# Editing a nanobody against the molybdopterin synthase sulfur carrier subunit

The target was the molybdopterin synthase sulfur carrier subunit from Pseudomonadota.

Target sequence: MHLKIFFFAELRERMNREFIESEFQGVKNVRELQEKLEEKFEVLRGCFAESKLIKIAINHEYRSLDAELRDGDEVAFFPPVTGG

Starting nanobody, numbered sequentially along the chain: EVQLVESGGGLVQAGGSLRLSCAASGSSGYILIQRWYRQAPGKQRELVASIFASGTAEYVDSVKGRFTISRDNAENTLYLQMNSLKPEDTAVYYCWDWTLDYDVHTYWGQGTQVTVSS

Co-folded model of the target and the binder:
């Protein structure tokens, strides 16, 4: 499946780019996508750990790790908004 | 709330230029991505151009080299400079914001008509 994946805040800084666009096979949901991204990009290792509370959006709406992915989806990762 | 208002549309001859503006009011949160979309009669709304907070821009192939998306952060205004206009560029043009405060939000403008005569 073809995905466009956006990285914000610290994730963008680690990746040194706004997004990637790539083919992924055998990826059913966001959790599996995160695993593939950590395999492919060393700079992302540990970034999706549960304690990091990374937010997920699919097509500009918040979704969970169990959300199903479809061909052509725009997937975004960013840290939660922190209060002062 | 954010309110988006487009302006700058109109009737122009093929080969001409127009500059669209999208003014944002009531701004809150962090802008993630801004885009221009267009919808021609009888067609689906399509992406035209995107700009990230960084200033990085992307374009669909049909407008590359002719259109330029830009942002004036001081005025909270998004622009689309359209050069070398063609009749097939005739559409209603919409600006779109994707923002973050404690949640993500999307906002659409009401649209501005662009008509390119042959």
């Amino acid at each position: 499946m073809h995905l466009k994946i956006f990285f914000f805040a610290e994730l963008r800084e680690r990746m040194n780019r706004e997004f990637i666009e790539s083919e992924f096979q055998g990826v059913k949901n966001v959790r599996e996508l995160q695993e593939k991204l950590e395999e492919k990009f060393e700079v992302l290792r540990g970034c999706f750990a549960e304690s990091k509370l990374i937010k997920i959006a699919i097509n500009h709406e918040y979704r969970s790790l169990d959300a199903e992915l479809r061909d052509g989806d725009e997937v975004a990762f960013f840290p939660p908004v922190t209060g002062g | 709330e954010v309110q988006l208002v487009e302006s700058g549309g109109g009737l122009v001859q093929a080969g001409g230029s127009l500059r669209l503006s999208c003014a944002a009011s009531g701004s809150s949160g962090y802008i993630l991505i801004q885009r221009w979309y267009r919808q021609a009669p009888g067609k689906q709304r399509e992406l035209v151009a995107s700009i990230f907070a960084s200033g990085t821009a992307e374009y669909v192939d049909s407008v590359k080299g002719r259109f330029t998306i830009s942002r004036d952060n001081a005025e909270n205004t998004l622009y689309l400079q359209m050069n070398s206009l063609k009749p097939e560029d005739t559409a209603v043009y919409y600006c779109w914001d994707w923002t973050l405060d404690y949640d993500v939000h999307t906002y659409w403008g009401q649209g501005t008509q662009v008509t390119v005569s042959s």

All structures and changes in binding described here were computed, and none was checked by measurement.

## CDR1 and the target's Phe6 and Phe8

With L32G+D103Y, the first round, predicted association with the target deteriorated sharply from the starting design. Binder Leu32 in CDR1 had rested against target Phe8, which glycine hardly reached. In CDR3, Tyr103 did not keep the contact Asp103 had made with target Tyr62. Binder Leu100 picked up Phe8, but binder Trp98 lost its hydrogen bond to the backbone of target His60. Stripping a nonpolar side chain from an aromatic ring was a plausible cost, though either edit could have been responsible.

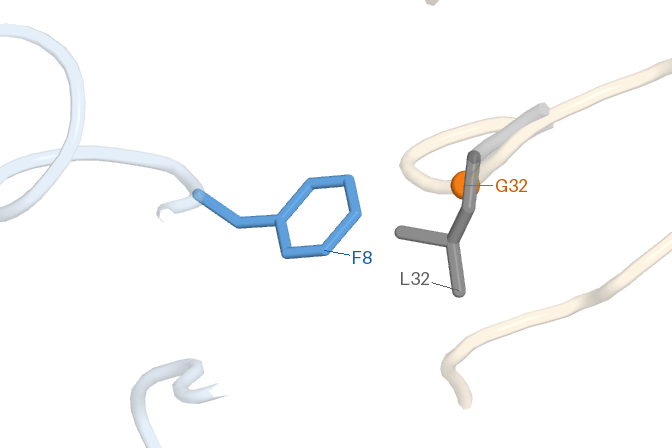
L32G beside target Phe8, with the old side chain in gray, the new residue in orange and the target in blue. Only one of the repeated predictions is pictured each time, with dashes for its possible hydrogen bonds; only those that persist from model to model count as bonds in the text.

The next pair, L32V+T106S, greatly weakened predicted affinity. Binder Leu32 had covered target Phe8, while binder Thr106 had only grazed target His60. The variant could not be placed reliably on the target, leaving no new contacts to read. Valine is shorter than leucine and branches nearer the backbone, so it may have fitted Phe8 poorly, but its effect was not separated from that of T106S.

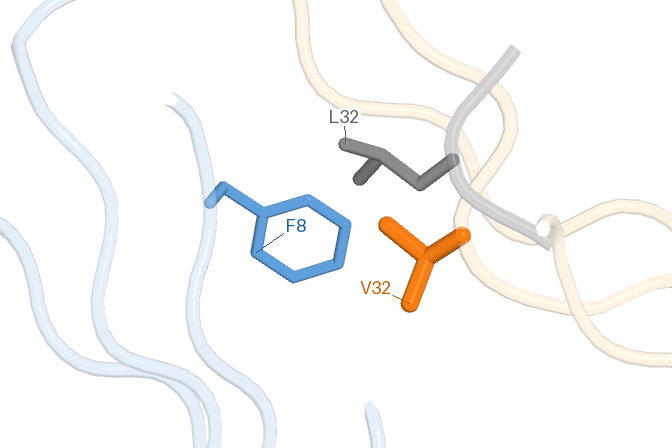
L32V on the binder, next to target Phe8.

The I33V+E58I variant was predicted to bind far less tightly than the running best, still the starting design. Binder Ile33 had touched target Phe6 and Phe8, and Glu58 in CDR2 had formed a salt bridge with target Lys4 while lying against Phe19. No dependable binding arrangement emerged. The pair trimmed a hydrophobic side chain and removed a complementary charge, and either could have mattered.

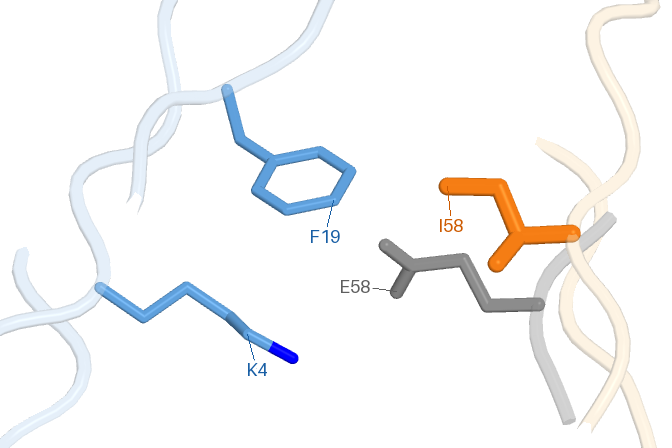
E58I with target Lys4 and Phe19.

For L32S+R35S, the computed verdict was a large loss. Small polar serines replaced both the leucine on target Phe8 and the arginine that had made a salt bridge with target Glu74. The modelled complex was too uncertain to interpret, although serine has neither the nonpolar surface for the first job nor the charge and reach for the second.

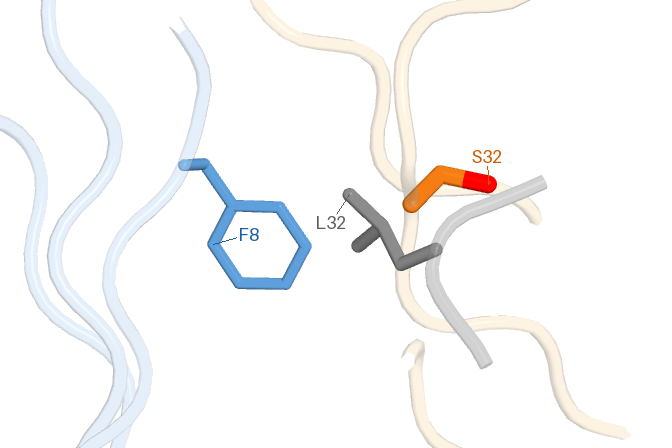
L32S and the target's Phe8.

I33L in the binder produced tighter predicted binding than the running best and was carried forward. Ile33 had sat against target Phe6 and Phe8, whereas Leu33 only brushed Phe6 in this model, so the contacts did not explain the gain. The two side chains are equal in size and differ in branching, and leucine may simply have suited the local backbone better.

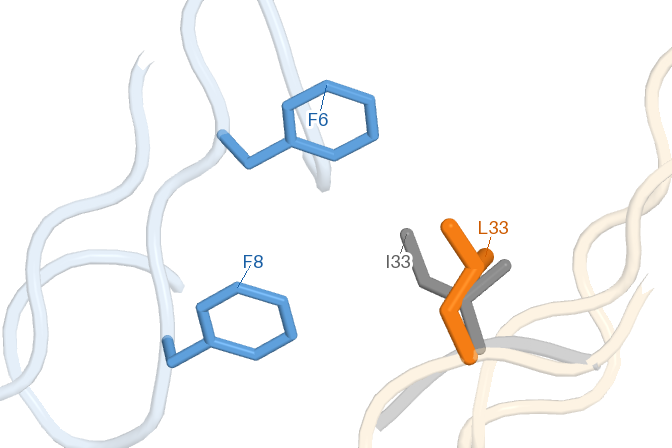
I33L with target Phe6 and Phe8.

## The CDR loops from target Phe19 to Tyr62

Where F52W+L100V was made, predicted affinity slipped. Trp52 in CDR2 kept the contacts of Phe52 with target Phe6, Glu18 and Phe19 and added Phe8. Binder Leu100 had been skimming target Tyr62, while Val100 settled against target Val81, and binder Trp98 also reached Phe6. The added contacts gave no obvious reason for the decline, a reminder that touching more of the target need not mean fitting it better.

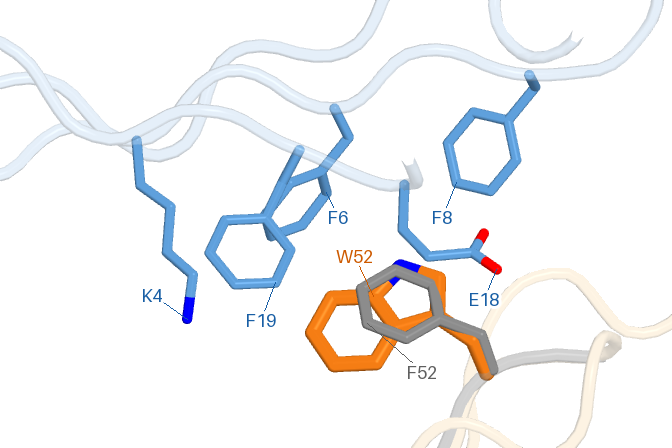
F52W among target Lys4, Phe6, Phe8, Glu18 and Phe19.

With V104L, modelled association improved, and the edit joined I33L in the running best. Val104 in CDR3 had been leaning on target Tyr62 alone. Leu104 kept that contact and extended to target Glu61 and Phe78. The extra carbon probably let it fill the space between the two aromatic residues and bury more nonpolar surface.

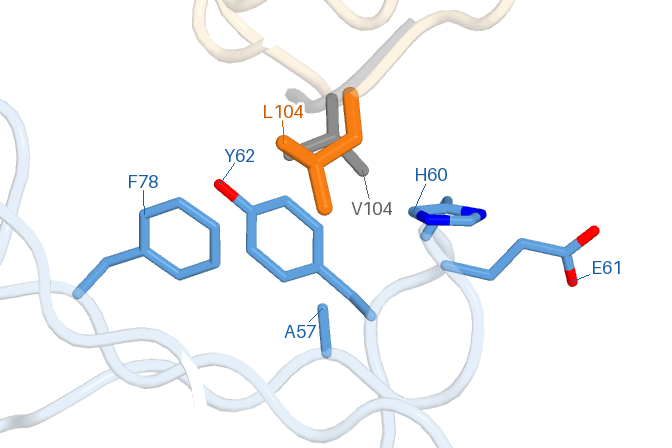
V104L with target Ala57, His60, Glu61, Tyr62 and Phe78.

L32Q+D101N weakened predicted affinity by a wide margin. Binder Leu32 now lay against both target Phe8 and Phe78, and Gln32 did likewise. Binder position 101 had no lasting target contact as either residue, and binder Thr56 gained a hydrogen bond to target Glu18. Putting a polar amide against two phenyl rings was the likelier problem, but an indirect effect of removing the Asp101 charge could not be excluded.

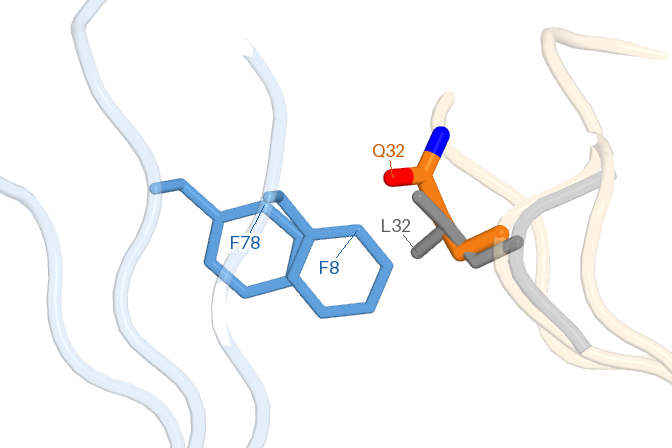
L32Q beside target Phe8 and Phe78.

The S54D+L104Y variant was expected to bind much less tightly than the running best. Binder Ser54 had hydrogen-bonded to target Glu18, and binder Leu104 had fitted against target Glu61, Tyr62 and Phe78. The variant had no trustworthy placement. Aspartate could have been repelled by Glu18, and tyrosine could have been too bulky for the leucine's space, but neither idea was tested alone.

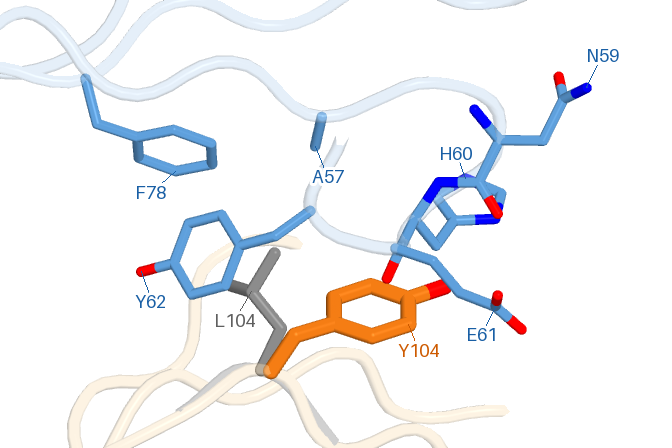
L104Y laid onto the earlier design's pose, with target Ala57, Asn59, His60, Glu61, Tyr62 and Phe78.

## CDR2 and the target surface around Glu18

The computed verdict on A57T was neutral, and the edit was not kept. The binder's Ala57, in CDR2, made no persistent contact with the target, and neither did threonine. A slightly larger, more polar side chain was presumably tolerated because it lay outside the contact surface.

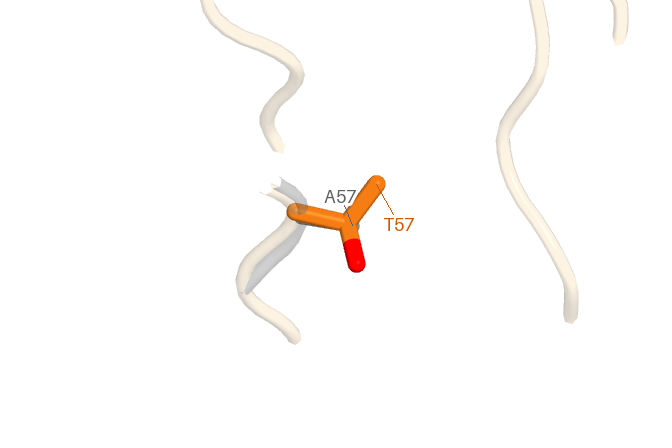
A57T on the binder, with no target residue near enough to be drawn.

E58M, compared with the running best, produced looser predicted binding. Methionine kept the contact with target Phe19 but gave up the salt bridge to target Lys4, and binder Leu33 lost the packing it had by then made on target Phe6. There were apparent compensations: binder Glu58 no longer faced the like charge of target Glu21, binder Arg35 was no longer close to Lys4, and binder Thr56 hydrogen-bonded to target Glu18. The net loss suggested that the salt bridge, perhaps with the Phe6 contact, was worth more than these.

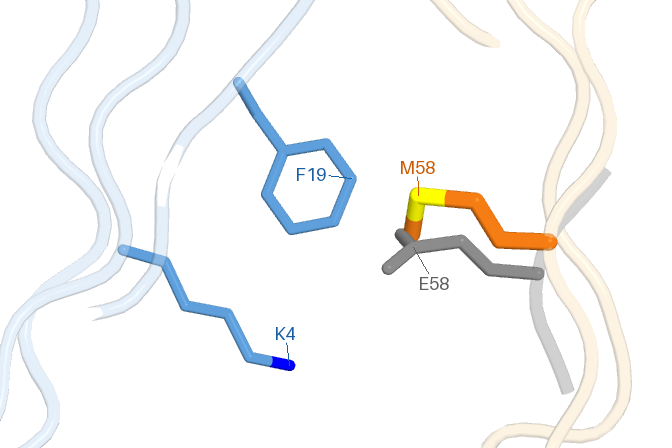
E58M with target Lys4 and Phe19.

Where F52L+L104E was introduced, predicted affinity fell steeply. The binder lost the ring that had lain against target Phe6, Glu18 and Phe19, along with the leucine at target Glu61, Tyr62 and Phe78. No reliable complex was obtained. A carboxylate at 104 would probably have been uncomfortable beside Glu61 and the aromatic rings, though the smaller residue at 52 may also have contributed.

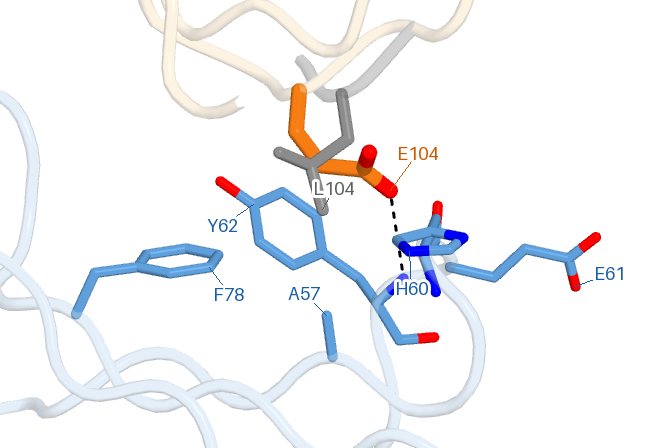
L104E with target Ala57, His60, Glu61, Tyr62 and Phe78.

With S54R, predicted association seemed to hold, and the running best kept its serine. Binder Arg54 exchanged the serine's hydrogen bond to target Glu18 for a salt bridge with target Glu13, while binder Thr56 took up a hydrogen bond to Glu18. The arginine also pressed against target Arg12, bringing two positive charges together. Attraction and repulsion may have roughly cancelled.

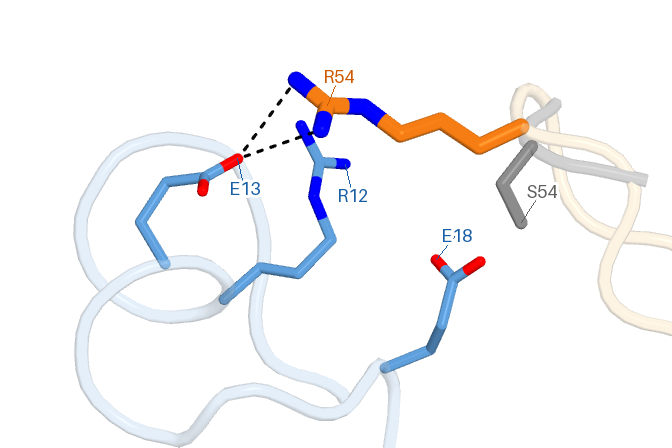
S54R with target Arg12, Glu13 and Glu18.

F52Q on its own weakened predicted affinity. Binder Gln52 still touched target Phe6 and Glu18 but no longer met Phe19, and binder Thr56 stopped packing against Glu18. A phenyl ring offers a broad nonpolar face to both target phenylalanines, which a flexible amide probably could not replace.

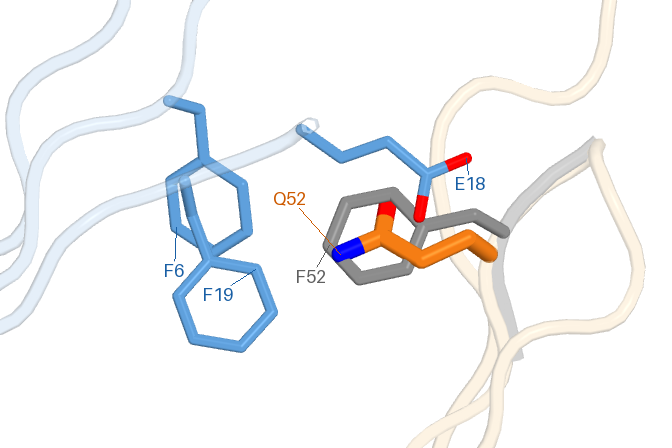
F52Q beside target Phe6, Glu18 and Phe19.

## CDR3, CDR1 and the target's Phe78

The F52M+L104W variant was modelled as binding far less tightly than the running best. Binder Met52 kept target Phe6 and Glu18 and traded Phe19 for Phe8. Binder Trp104 stayed against target Tyr62 and Phe78 and added a hydrogen bond to Tyr62, but lost Glu61. Elsewhere, binder Thr56 gained its bond to Glu18, while binder Trp98 lost its bond to the target His60 backbone. The large indole may have nudged CDR3 out of position, though the two edits could not be disentangled.

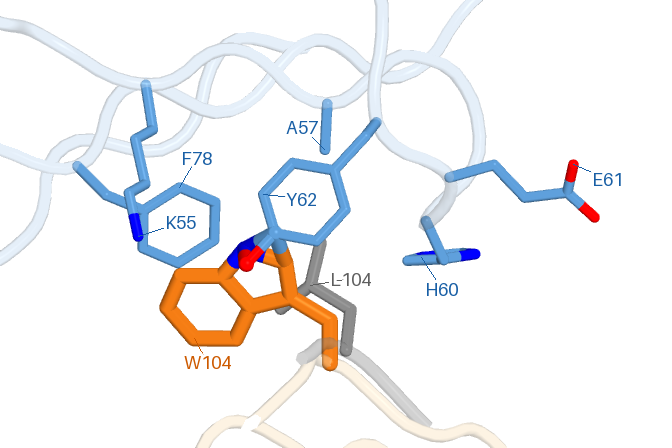
L104W with target Lys55, Ala57, His60, Glu61, Tyr62 and Phe78.

For L32N, the predicted verdict was a loss. Binder Asn32 touched target Phe8 and Phe78 just as leucine had, and the only other change was that binder Glu58 was no longer near target Glu21. This round isolated position 32 and pointed to the chemistry of the contact: an amide gives up favorable interactions with water when buried, and phenyl rings offer little in return.

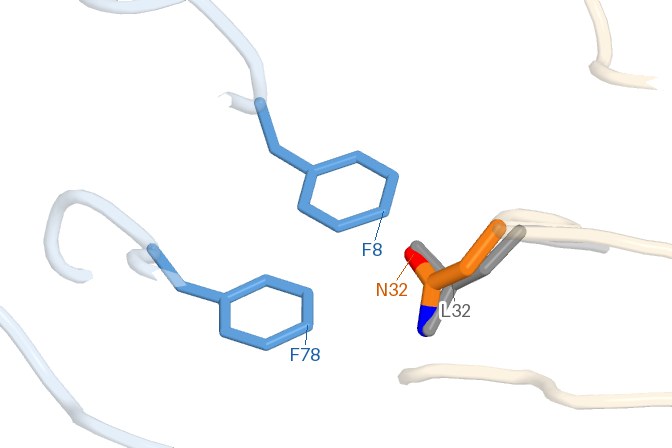
L32N beside target Phe8 and Phe78.

L100R+Y102G in the binder gave tighter predicted binding than the running best, and both edits were kept alongside I33L and V104L. Leu100 had rested on target Val81, whereas Arg100 hydrogen-bonded to target Tyr62 and lay along Phe78, despite the nearby positive charge of target Lys55. Tyr102 had touched target Gly84 and bonded to its backbone, while Gly102 merely grazed Tyr62. Binder Thr56 also gained a hydrogen bond to target Glu18.

Arginine's long aliphatic stem and polar tip plausibly suited this mix of rings and a hydroxyl, and glycine may have given CDR3 room to adjust. The gain belonged to the pair, since neither edit was tried alone.

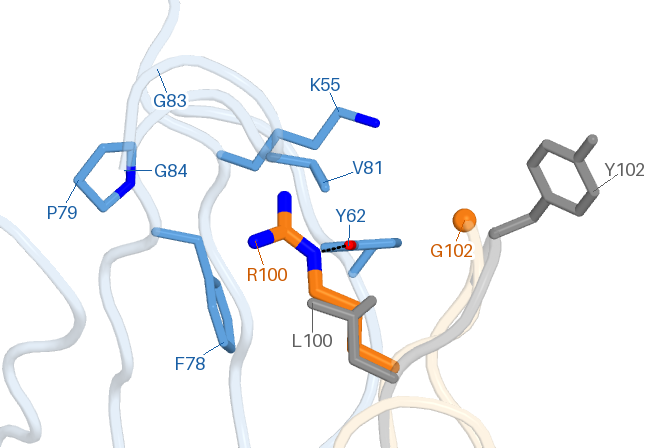
L100R+Y102G with target Lys55, Tyr62, Phe78, Pro79, Val81, Gly83 and Gly84.

Where L104F was made, predicted affinity dropped sharply. Binder Phe104 retained target Glu61, Tyr62 and Phe78, and both it and binder Trp98 picked up target Ala57. However, binder Arg100 came off Phe78. The rigid ring may have crowded its neighbors, which would also fit the poor predictions for the pairs containing tyrosine or tryptophan here.

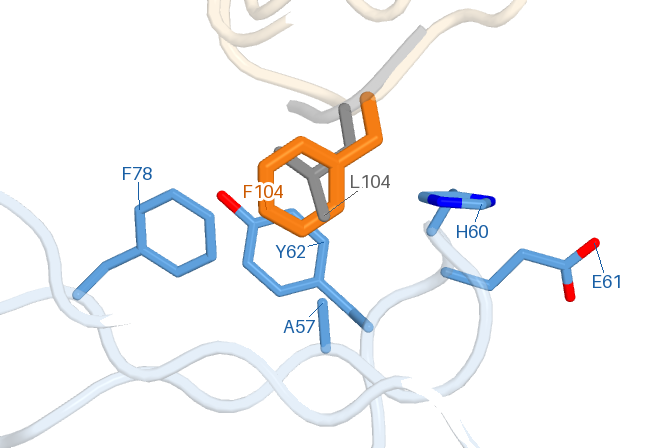
L104F with target Ala57, His60, Glu61, Tyr62 and Phe78.

With L32S alone, modelled association deteriorated badly. Binder Ser32 still met target Phe8 but no longer reached Phe78. Binder Trp98 gained contact with target Ala57 and binder Arg100 was no longer close to target Lys55, yet neither change made up the difference. Serine is both shorter and more polar than leucine, and probably left the two rings poorly covered.

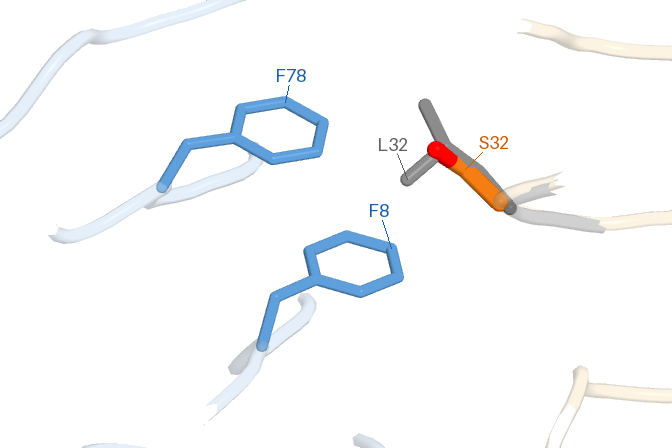
L32S beside target Phe8 and Phe78.

## The interface as a whole

The best design overall carried I33L+L100R+Y102G+V104L. It was predicted to bind far better than the starting nanobody, and its interface was modelled with confidence.

Final sequence: EVQLVESGGGLVQAGGSLRLSCAASGSSGYILLQRWYRQAPGKQRELVASIFASGTAEYVDSVKGRFTISRDNAENTLYLQMNSLKPEDTAVYYCWDWTRDGDLHTYWGQGTQVTVSS

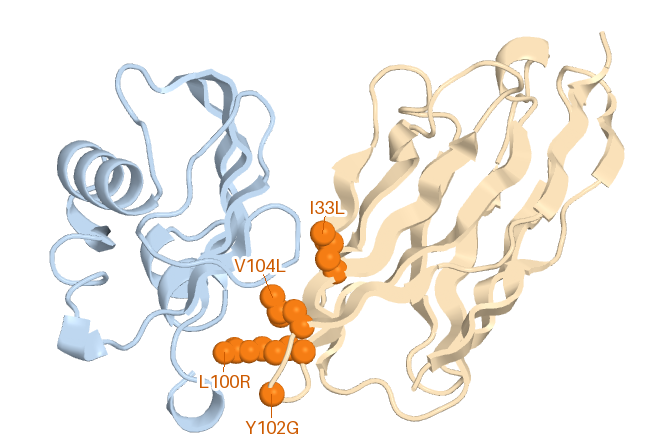
The final complex, with the target in pale blue, the binder in pale orange and the side chains that differ from the start as orange spheres.

The predictions favored a binder that covered the target's aromatic residues with nonpolar side chains of well-matched size. That meant leucine at binder position 32 against target Phe8 and Phe78, leucine over isoleucine at 33 beside Phe6, phenylalanine at 52 across Phe6, Glu18 and Phe19, and leucine at 104 against Glu61, Tyr62 and Phe78. Binder Trp98 touched target Phe8, His60, Ala76 and Phe78 and bonded to the His60 backbone, with binder Trp96 and Thr106 also against His60. Neither tryptophan was edited, so their importance was inferred only from the models.

Around that core, the predictions favored keeping binder Glu58 paired with target Lys4. The salt bridge from binder Arg35 to target Glu74 also remained, though it was never tested alone. Binder Ser54 and Thr56 supplied hydrogen bonds to target Glu18, and position 54 tolerated arginine. In CDR3, the preferred combination was Arg100, reaching target Tyr62 and Phe78, together with Gly102.

The predictions argued against small or polar residues at binder position 32, glutamine at 52, loss of the acid at 58, and an aromatic ring at 104. They also gave no reward to extra contacts as such, since larger side chains at 52 and 104 could touch more of the target in designs that were expected to bind less well.